Q: The target is a tetratricopeptide repeat protein from a Planctomycetota bacterium: MFQKALEGRNDSTREVAEVRVLMARCLTQMGEPDKAASELKDVQPRLSPQDAELVKEFETAWREVEDTKRLGKDEIERRRATARADKN

The starting nanobody, numbered sequentially along the chain, is: QVQLVESGGGSVQAGGSLRLSCAASGSILSRNLVGWYRQAPGKQRELVAAIFVLGRAEYADFVKGRFTISRDNAKNTVYLQMNSLKPEDTAVYYCKARDHDYDPSGPSYDYWGQGTQVTVSS

Folding the sequences together gives this model.
Amino acid sequence: MFQKALEGRNDSTREVAEVRVLMARCLTQMGEPDKAASELKDVQPRLSPQDAELVKEFETAWREVEDTKRLGKDEIERRRATARADKN
Amino acid sequence: QVQLVESGGGSVQAGGSLRLSCAASGSILSRNLVGWYRQAPGKQRELVAAIFVLGRAEYADFVKGRFTISRDNAKNTVYLQMNSLKPEDTAVYYCKARDHDYDPSGPSYDYWGQGTQVTVSS
Repeated sequence: MFQKALEGRNDSTREVAEVRVLMARCLTQMGEPDKAASELKDVQPRLSPQDAELVKEFETAWREVEDTKRLGKDEIERRRATARADKN
Repeated sequence: QVQLVESGGGSVQAGGSLRLSCAASGSILSRNLVGWYRQAPGKQRELVAAIFVLGRAEYADFVKGRFTISRDNAKNTVYLQMNSLKPEDTAVYYCKARDHDYDPSGPSYDYWGQGTQVTVSS
């Protein structure tokens, strides 16, 4: 019963995509951005451009992957802290 | 501060082609889903095409392979190539991007261009 939810509901593509986006963010936090990128590439075909909240989560997850691979976690956090100052 | 600027609209006969451009400053078009929408007189604005950050494009059913959305990140520009135009494609075409901060619990902001008129005569 619980395992049925983990295997993905065949009739709920949106719910599976949301879980996979969250998994990608966790993978990035755990230092596995390449695995996160692979998850996000598999998710993209399931997104609806009308689903603003899931698209936002997807975009956030991808930014985290790209920045982690290039800059490292500490640099990402530093850039978040200074983002307001740069908008002035 | 962020502005989306459409260009490339105009008048064309049926069967003709136009290429619309949407330009912006900064990274809004490279880091977010970008969509082209259209609105004909007396109708609601409708999605025409969208391009996701990883490059997947999606099209409304009425496009039927006639239009192509693309993005050039180096120029901060998104295009809509419109081929085999029909009179029913006559509308104002808008570019849209939704931007947001690194904090996913923070706000999102919708940015629309001013629109560019496309007129297709029979």

A: All structures and outcomes here are model predictions, untested by experiment.

Q: Say what R56N+H100N does to the interaction with the target.

A: It is predicted to loosen it, so the starting design remains the reference. In CDR2, Arg56 lies against target Gln44 and Pro45 and hydrogen-bonds to Gln44 and Leu47, whereas the shorter Asn56 merely touches Gln44. In CDR3, Asn100 keeps the histidine's contacts with target Lys56, Glu59 and Arg63, making position 56 the likelier cause.

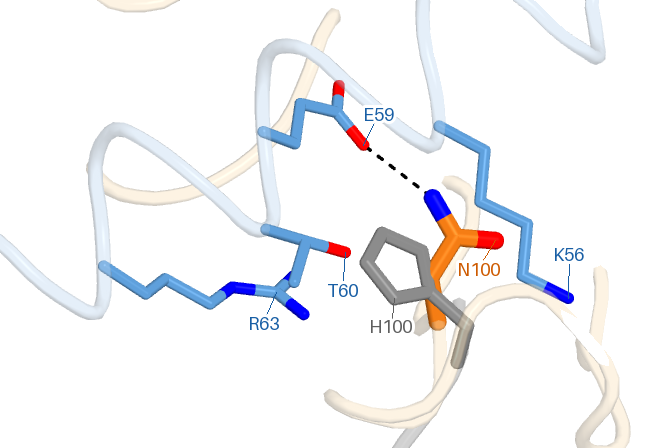
H100N near target Lys56, Glu59, Thr60 and Arg63, with the old side chain gray, the new one orange and target residues blue. The close-ups each come from a single predicted structure, whose polar contacts are dashed; only those that persist from model to model count as bonds in the text.

Q: How does G55F+D99G change affinity?

A: It probably lowers it, and the pair is dropped. Gly55 in CDR2 makes a backbone hydrogen bond to target Gln44, which bulky Phe55 only grazes. Glycine at CDR3 position 99 gives up the aspartate's salt bridge to target Arg63. Either loss could be responsible.

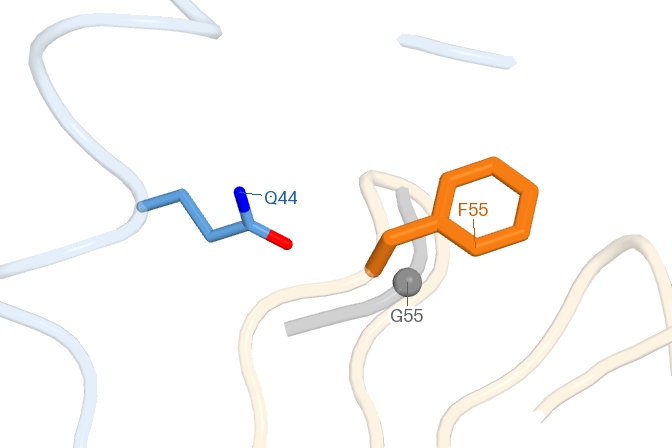
G55F beside target Gln44.

Q: Should L33F+L54V be considered a gain-of-binding variant?

A: No, it is predicted to lose binding and is set aside. Phe33 in CDR1 keeps the leucine's contacts with target Pro49, Val55 and Glu59. Val54 in CDR2 still meets target Phe58 and Trp62 but no longer reaches Lys41, and binder positions 54 to 56 lose their backbone bonds to target Gln44. Branching close to the backbone may unsettle this loop.

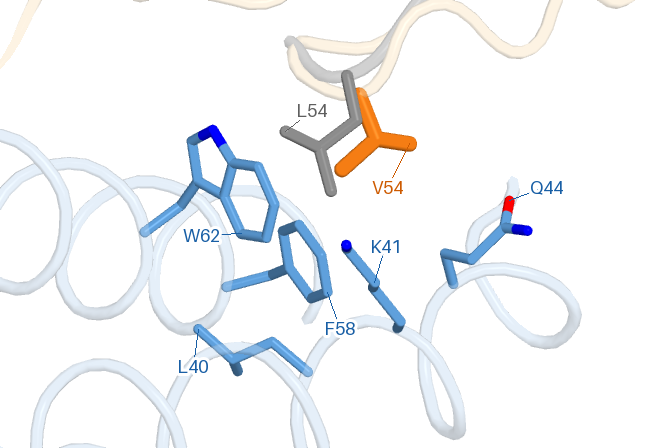
L54V among target Leu40, Lys41, Gln44, Phe58 and Trp62.

Q: Choose one label for F52V+V53Y: beneficial, detrimental, or neutral.

A: Strongly detrimental, by prediction, so the reference stands. In CDR2, Phe52 covers target Gln44, Leu47 and Pro49, while Val53 rests on Phe58 and Trp62. The variant cannot be placed reliably, so its contacts are unknown. Shrinking one side chain and enlarging its neighbor may spoil the hydrophobic fit.

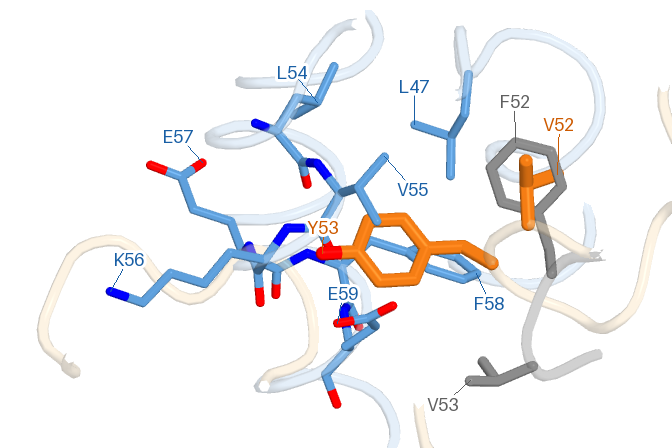
F52V+V53Y overlaid on the reference pose, near target Leu47, Val55, Phe58 and Glu59.

Q: Tell me what E58D+G106Q does to affinity.

A: It raises predicted affinity, and this variant becomes the reference. Asp58 in CDR2 touches target Pro49 as the glutamate does, and Gln106 in CDR3 keeps the glycine's backbone bond to target Lys56. These unchanged contacts do not explain the gain.

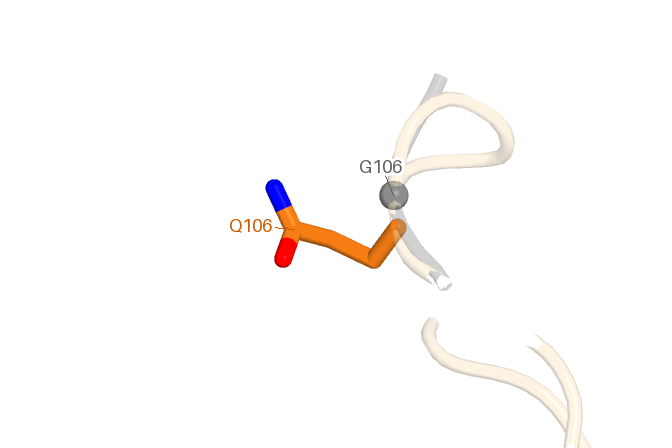
G106Q, with no target residue near enough to show.

Q: Is Y102R+Q106G expected to be affinity-enhancing or affinity-reducing?

A: It is expected to be enhancing, so the reference now carries Asp58 and Arg102, with Gly106 restored. Tyr102 in CDR3 leans on target Arg63 and hydrogen-bonds to Asp67; arginine instead forms a salt bridge with that aspartate. Position 106 keeps its backbone bond to target Lys56. The charge pairing is a plausible reason, though this round does not isolate it.

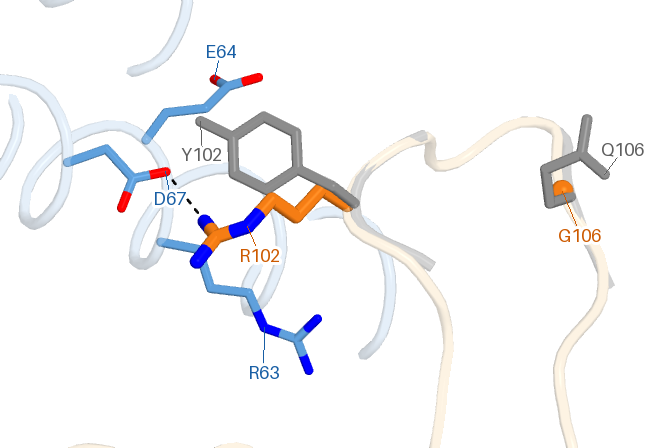
Y102R+Q106G, with target Arg63, Glu64 and Asp67.

Q: Say what F52A+P104G does to the interaction.

A: It loosens it greatly in the prediction, and neither substitution is kept. Ala52 reaches target Gln44 but leaves Leu47 and Pro49, and nearby CDR2 hydrogen bonds to Gln44 disappear. Gly104 in CDR3 retains the backbone bond to target Lys56 but lacks proline's contact with Thr60. Both remove nonpolar surface, and glycine may also make the loop floppier.

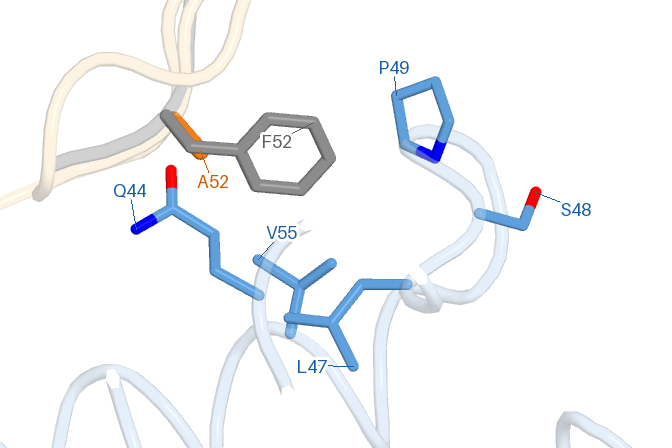
F52A near target Gln44, Leu47, Pro49 and Val55.

Q: How does D101V+G106Q change affinity?

A: It probably lowers it sharply, leaving the reference unchanged. Asp101 in CDR3 only brushes target Arg63, Gly106 bonds to Lys56 through its backbone, and the variant has no dependable pose. Since Gln106 is tolerated in an earlier reference, suspicion falls on Val101. The aspartate may help shape the loop.

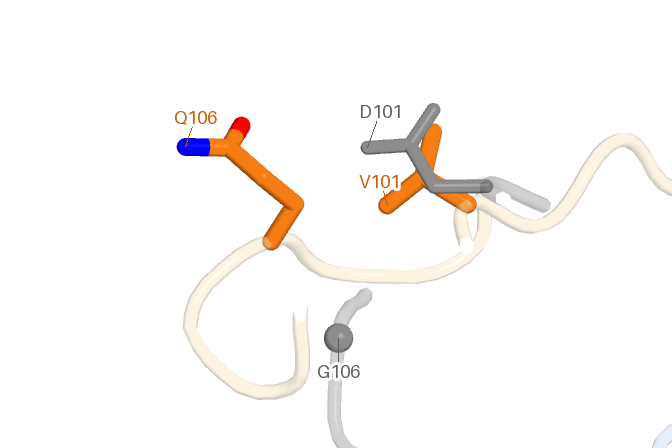
D101V+G106Q, with no target residue within drawing range.

Q: Should N32G+S108F be considered a gain-of-binding variant?

A: No, a large loss is predicted, and it is discarded. Gly32 in CDR1 lacks asparagine's hydrogen bond to target Arg63. Phe108 in CDR3 trades serine's hydrogen bond to target Lys56 for packing against Ala52 and Lys56. Binder Arg31 and His100 also lose their backbone bonds to Arg63, and Arg102 its salt bridge, suggesting that the new packing cannot replace this polar network.

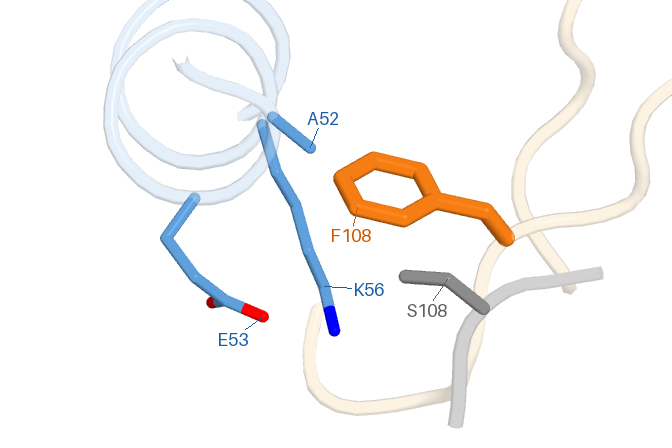
S108F beside target Ala52, Glu53 and Lys56.

Q: Choose one label for L33W+L54H: beneficial, detrimental, or neutral.

A: The prediction is strongly detrimental, so both leucines stay. Leu33 sits against target Pro49 and Val55, and Leu54 among target Leu40, Lys41, Gln44, Phe58 and Trp62. No reliable pose emerges for the variant. Tryptophan may be too large for the first site, and histidine too polar or the wrong shape for the second.

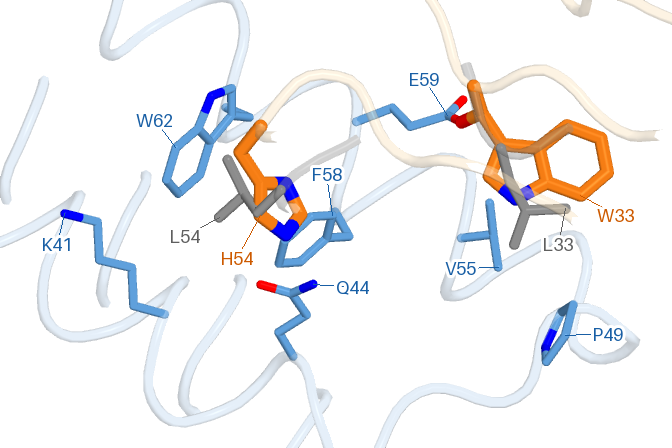
L33W+L54H near target Gln44, Pro49, Val55, Phe58 and Trp62.

Q: Tell me what L33M+R98Y does to affinity.

A: It lowers predicted affinity considerably and is not carried forward. Met33 reproduces the leucine's contacts. In CDR3, Tyr98 hardly meets target Ala52, where Arg98 packs, and binder Ser108 loses its hydrogen bond to target Lys56. A disturbed CDR3 is possible, but these modest changes do not fully explain the drop.

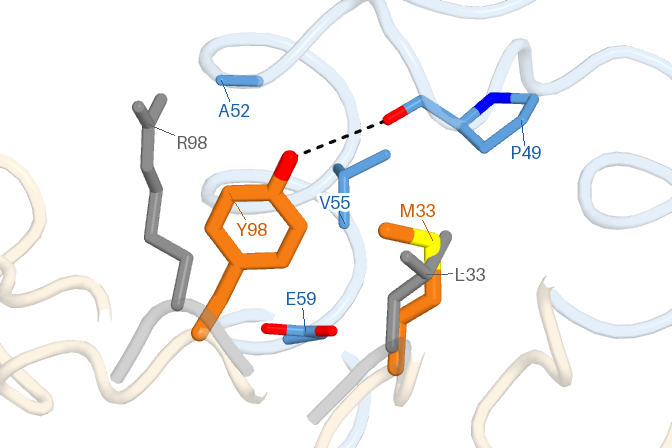
L33M+R98Y with target Pro49, Ala52, Val55 and Glu59.

Q: Is H100Y+D101P expected to be affinity-enhancing or affinity-reducing?

A: It is expected to be strongly reducing, and the reference holds. His100 rests on target Lys56 and hydrogen-bonds to Glu59 and Arg63, while Asp101 has little direct contact. The variant's placement is uncertain. Tyrosine could crowd the site, or proline could force an unsuitable backbone shape.

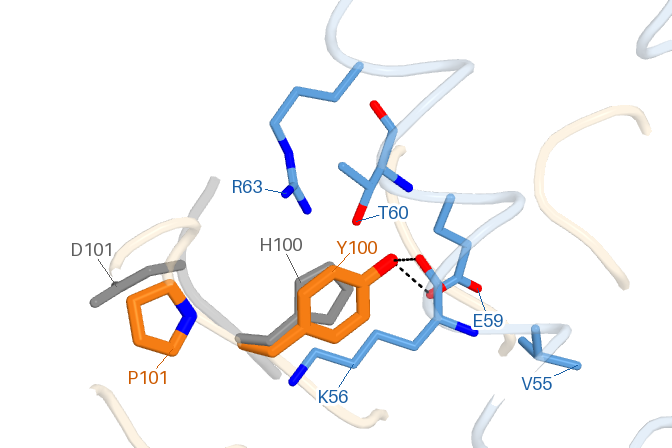
H100Y+D101P near target Lys56, Glu59, Thr60 and Arg63.

Q: Say what L33H+L54D does to the interaction.

A: The modelled interaction becomes much looser, so the pair is rejected. Again there is no trustworthy pose. Both leucines cover largely nonpolar surfaces, where polar replacements would shed water with little in return. Aspartate looks especially ill-suited beside target Phe58 and Trp62.

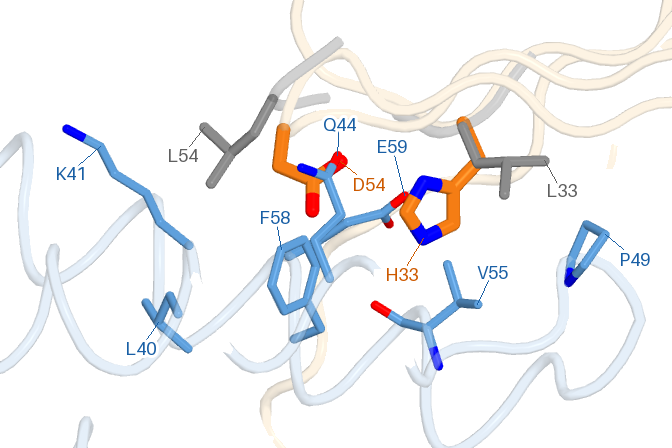
L33H+L54D overlaid on the reference pose, near target Leu40, Gln44, Pro49, Val55 and Phe58.

Q: How does R31N+D101L change affinity?

A: It probably lowers it substantially, and neither is adopted. Asn31 in CDR1 keeps the backbone bond to target Arg63 and removes a close pairing of positive charges. Leu101, like the aspartate, only skims Arg63, while binder Arg98 leaves target Ala52. The contacts explain little, though replacing Asp101 again accompanies a large loss.

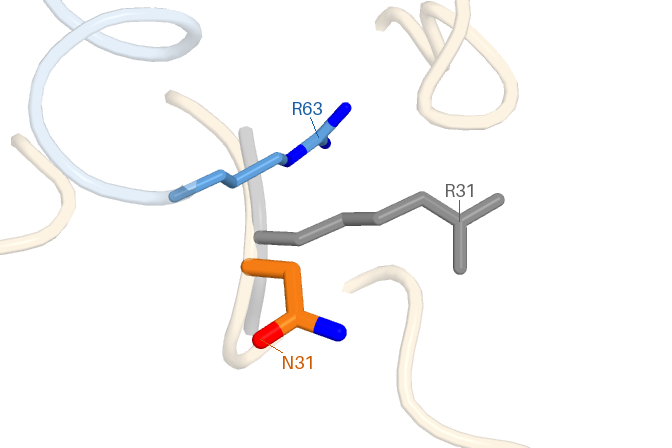
R31N beside target Arg63.

Q: Should A50S+L54F be considered a gain-of-binding variant?

A: No, it is predicted to lose much of its binding and is dropped. Phe54 keeps all the leucine's partners, but the more polar Ser50 in CDR2 nearly loses target Pro49. Binder framework Leu47 also leaves that proline, and binder Arg31 and Arg56 lose backbone bonds. Either substitution might shift how the nanobody sits.

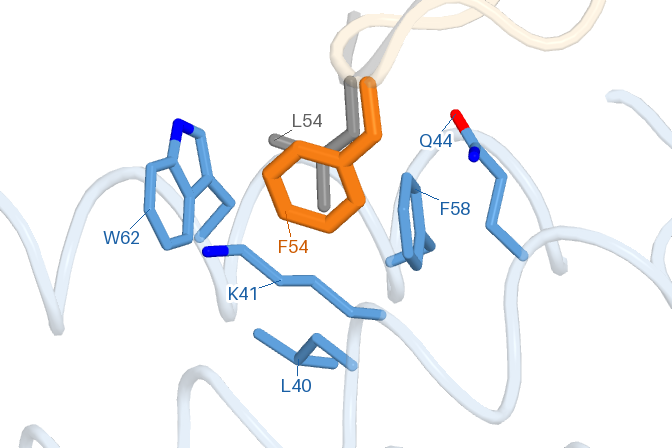
L54F among target Leu40, Lys41, Gln44, Phe58 and Trp62.

Q: Choose one label for F52L+D99N: beneficial, detrimental, or neutral.

A: It is computed to be strongly detrimental, so the reference stays. Leu52 touches target Val55 in place of Pro49, which binder Leu47 and Ala50 also leave. Asn99 reduces the salt bridge with target Arg63 to a neutral hydrogen bond. Both the ring at 52 and the charge at 99 may matter.

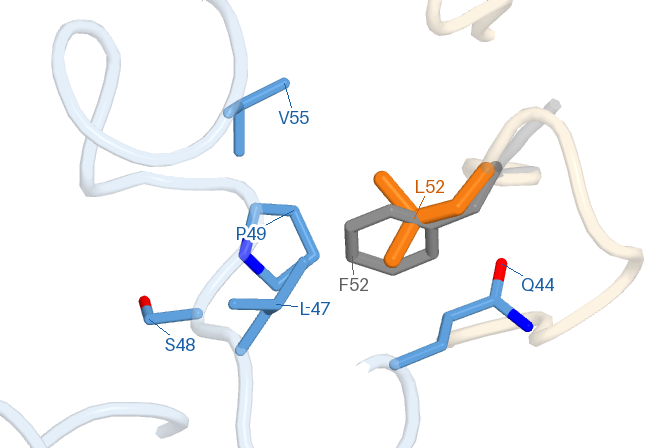
F52L near target Gln44, Leu47, Pro49 and Val55.

Q: Tell me what F52Y+R56H does to affinity.

A: It raises predicted affinity, and both substitutions enter the reference. Tyr52 preserves the ring's packing on target Gln44, Leu47 and Pro49 and adds a hydrogen bond to the Leu47 backbone, presumably through its hydroxyl. His56 gives up arginine's bonds to the target backbone but, unlike Asn56, keeps both the Pro45 contact and its own backbone bond to Gln44. Tyrosine may take over part of arginine's role, though the credit cannot be divided.

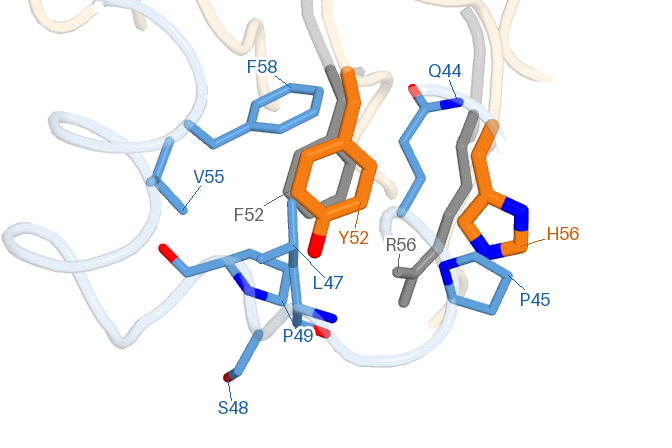
F52Y+R56H with target Gln44, Pro45, Leu47 and Pro49.

Q: Is L54I+R102A expected to be affinity-enhancing or affinity-reducing?

A: It is expected to be markedly reducing and is not kept. Ile54 loses target Leu40, and binder positions 54 to 56 lose their backbone bonds to target Gln44, as with the similarly branched valine. Ala102 also forfeits the salt bridge to target Asp67, so both ends of the interface probably suffer.

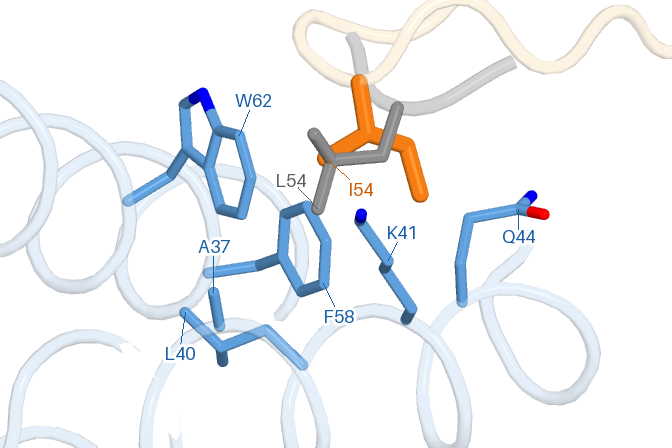
L54I among target Leu40, Lys41, Gln44, Phe58 and Trp62.

Q: Which design is best overall?

A: The one carrying F52Y+R56H+E58D+Y102R, which has a confidently modelled interface and is predicted to bind far better than the start: QVQLVESGGGSVQAGGSLRLSCAASGSILSRNLVGWYRQAPGKQRELVAAIYVLGHADYADFVKGRFTISRDNAKNTVYLQMNSLKPEDTAVYYCKARDHDRDPSGPSYDYWGQGTQVTVSS

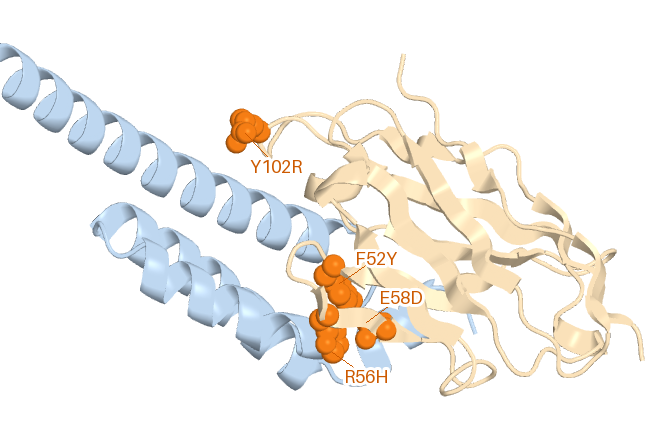
The final complex, with the target pale blue, the binder pale orange and side chains differing from the start as orange spheres.

Q: What does this target want from a binder?

A: The predictions favor a close nonpolar fit beside a polar network. CDR2 supplies much of the fit: an aromatic ring at 52, preferably tyrosine alongside His56, over target Leu47 and Pro49, with Val53 and Leu54 against target Phe58 and Trp62. The backbone of binder residues 54 to 56, including Gly55, holds target Gln44. Binder Leu33, Leu47, Ala50 and Asp58 surround target Pro49.

On the polar side, they favor binder Asp99 and Asn32 facing target Arg63, His100 bonding to target Glu59, and a positive residue at 102 opposite target Asp67. Binder Ser108 and the backbone of Pro104 and Gly106 engage target Lys56.

They argue against smaller, nonaromatic residues at 52, replacing either Leu33 or Leu54, removing the salt bridges, or changing Asp101 despite its slight contact. Because the substitutions come in pairs, each single-position preference remains an inference.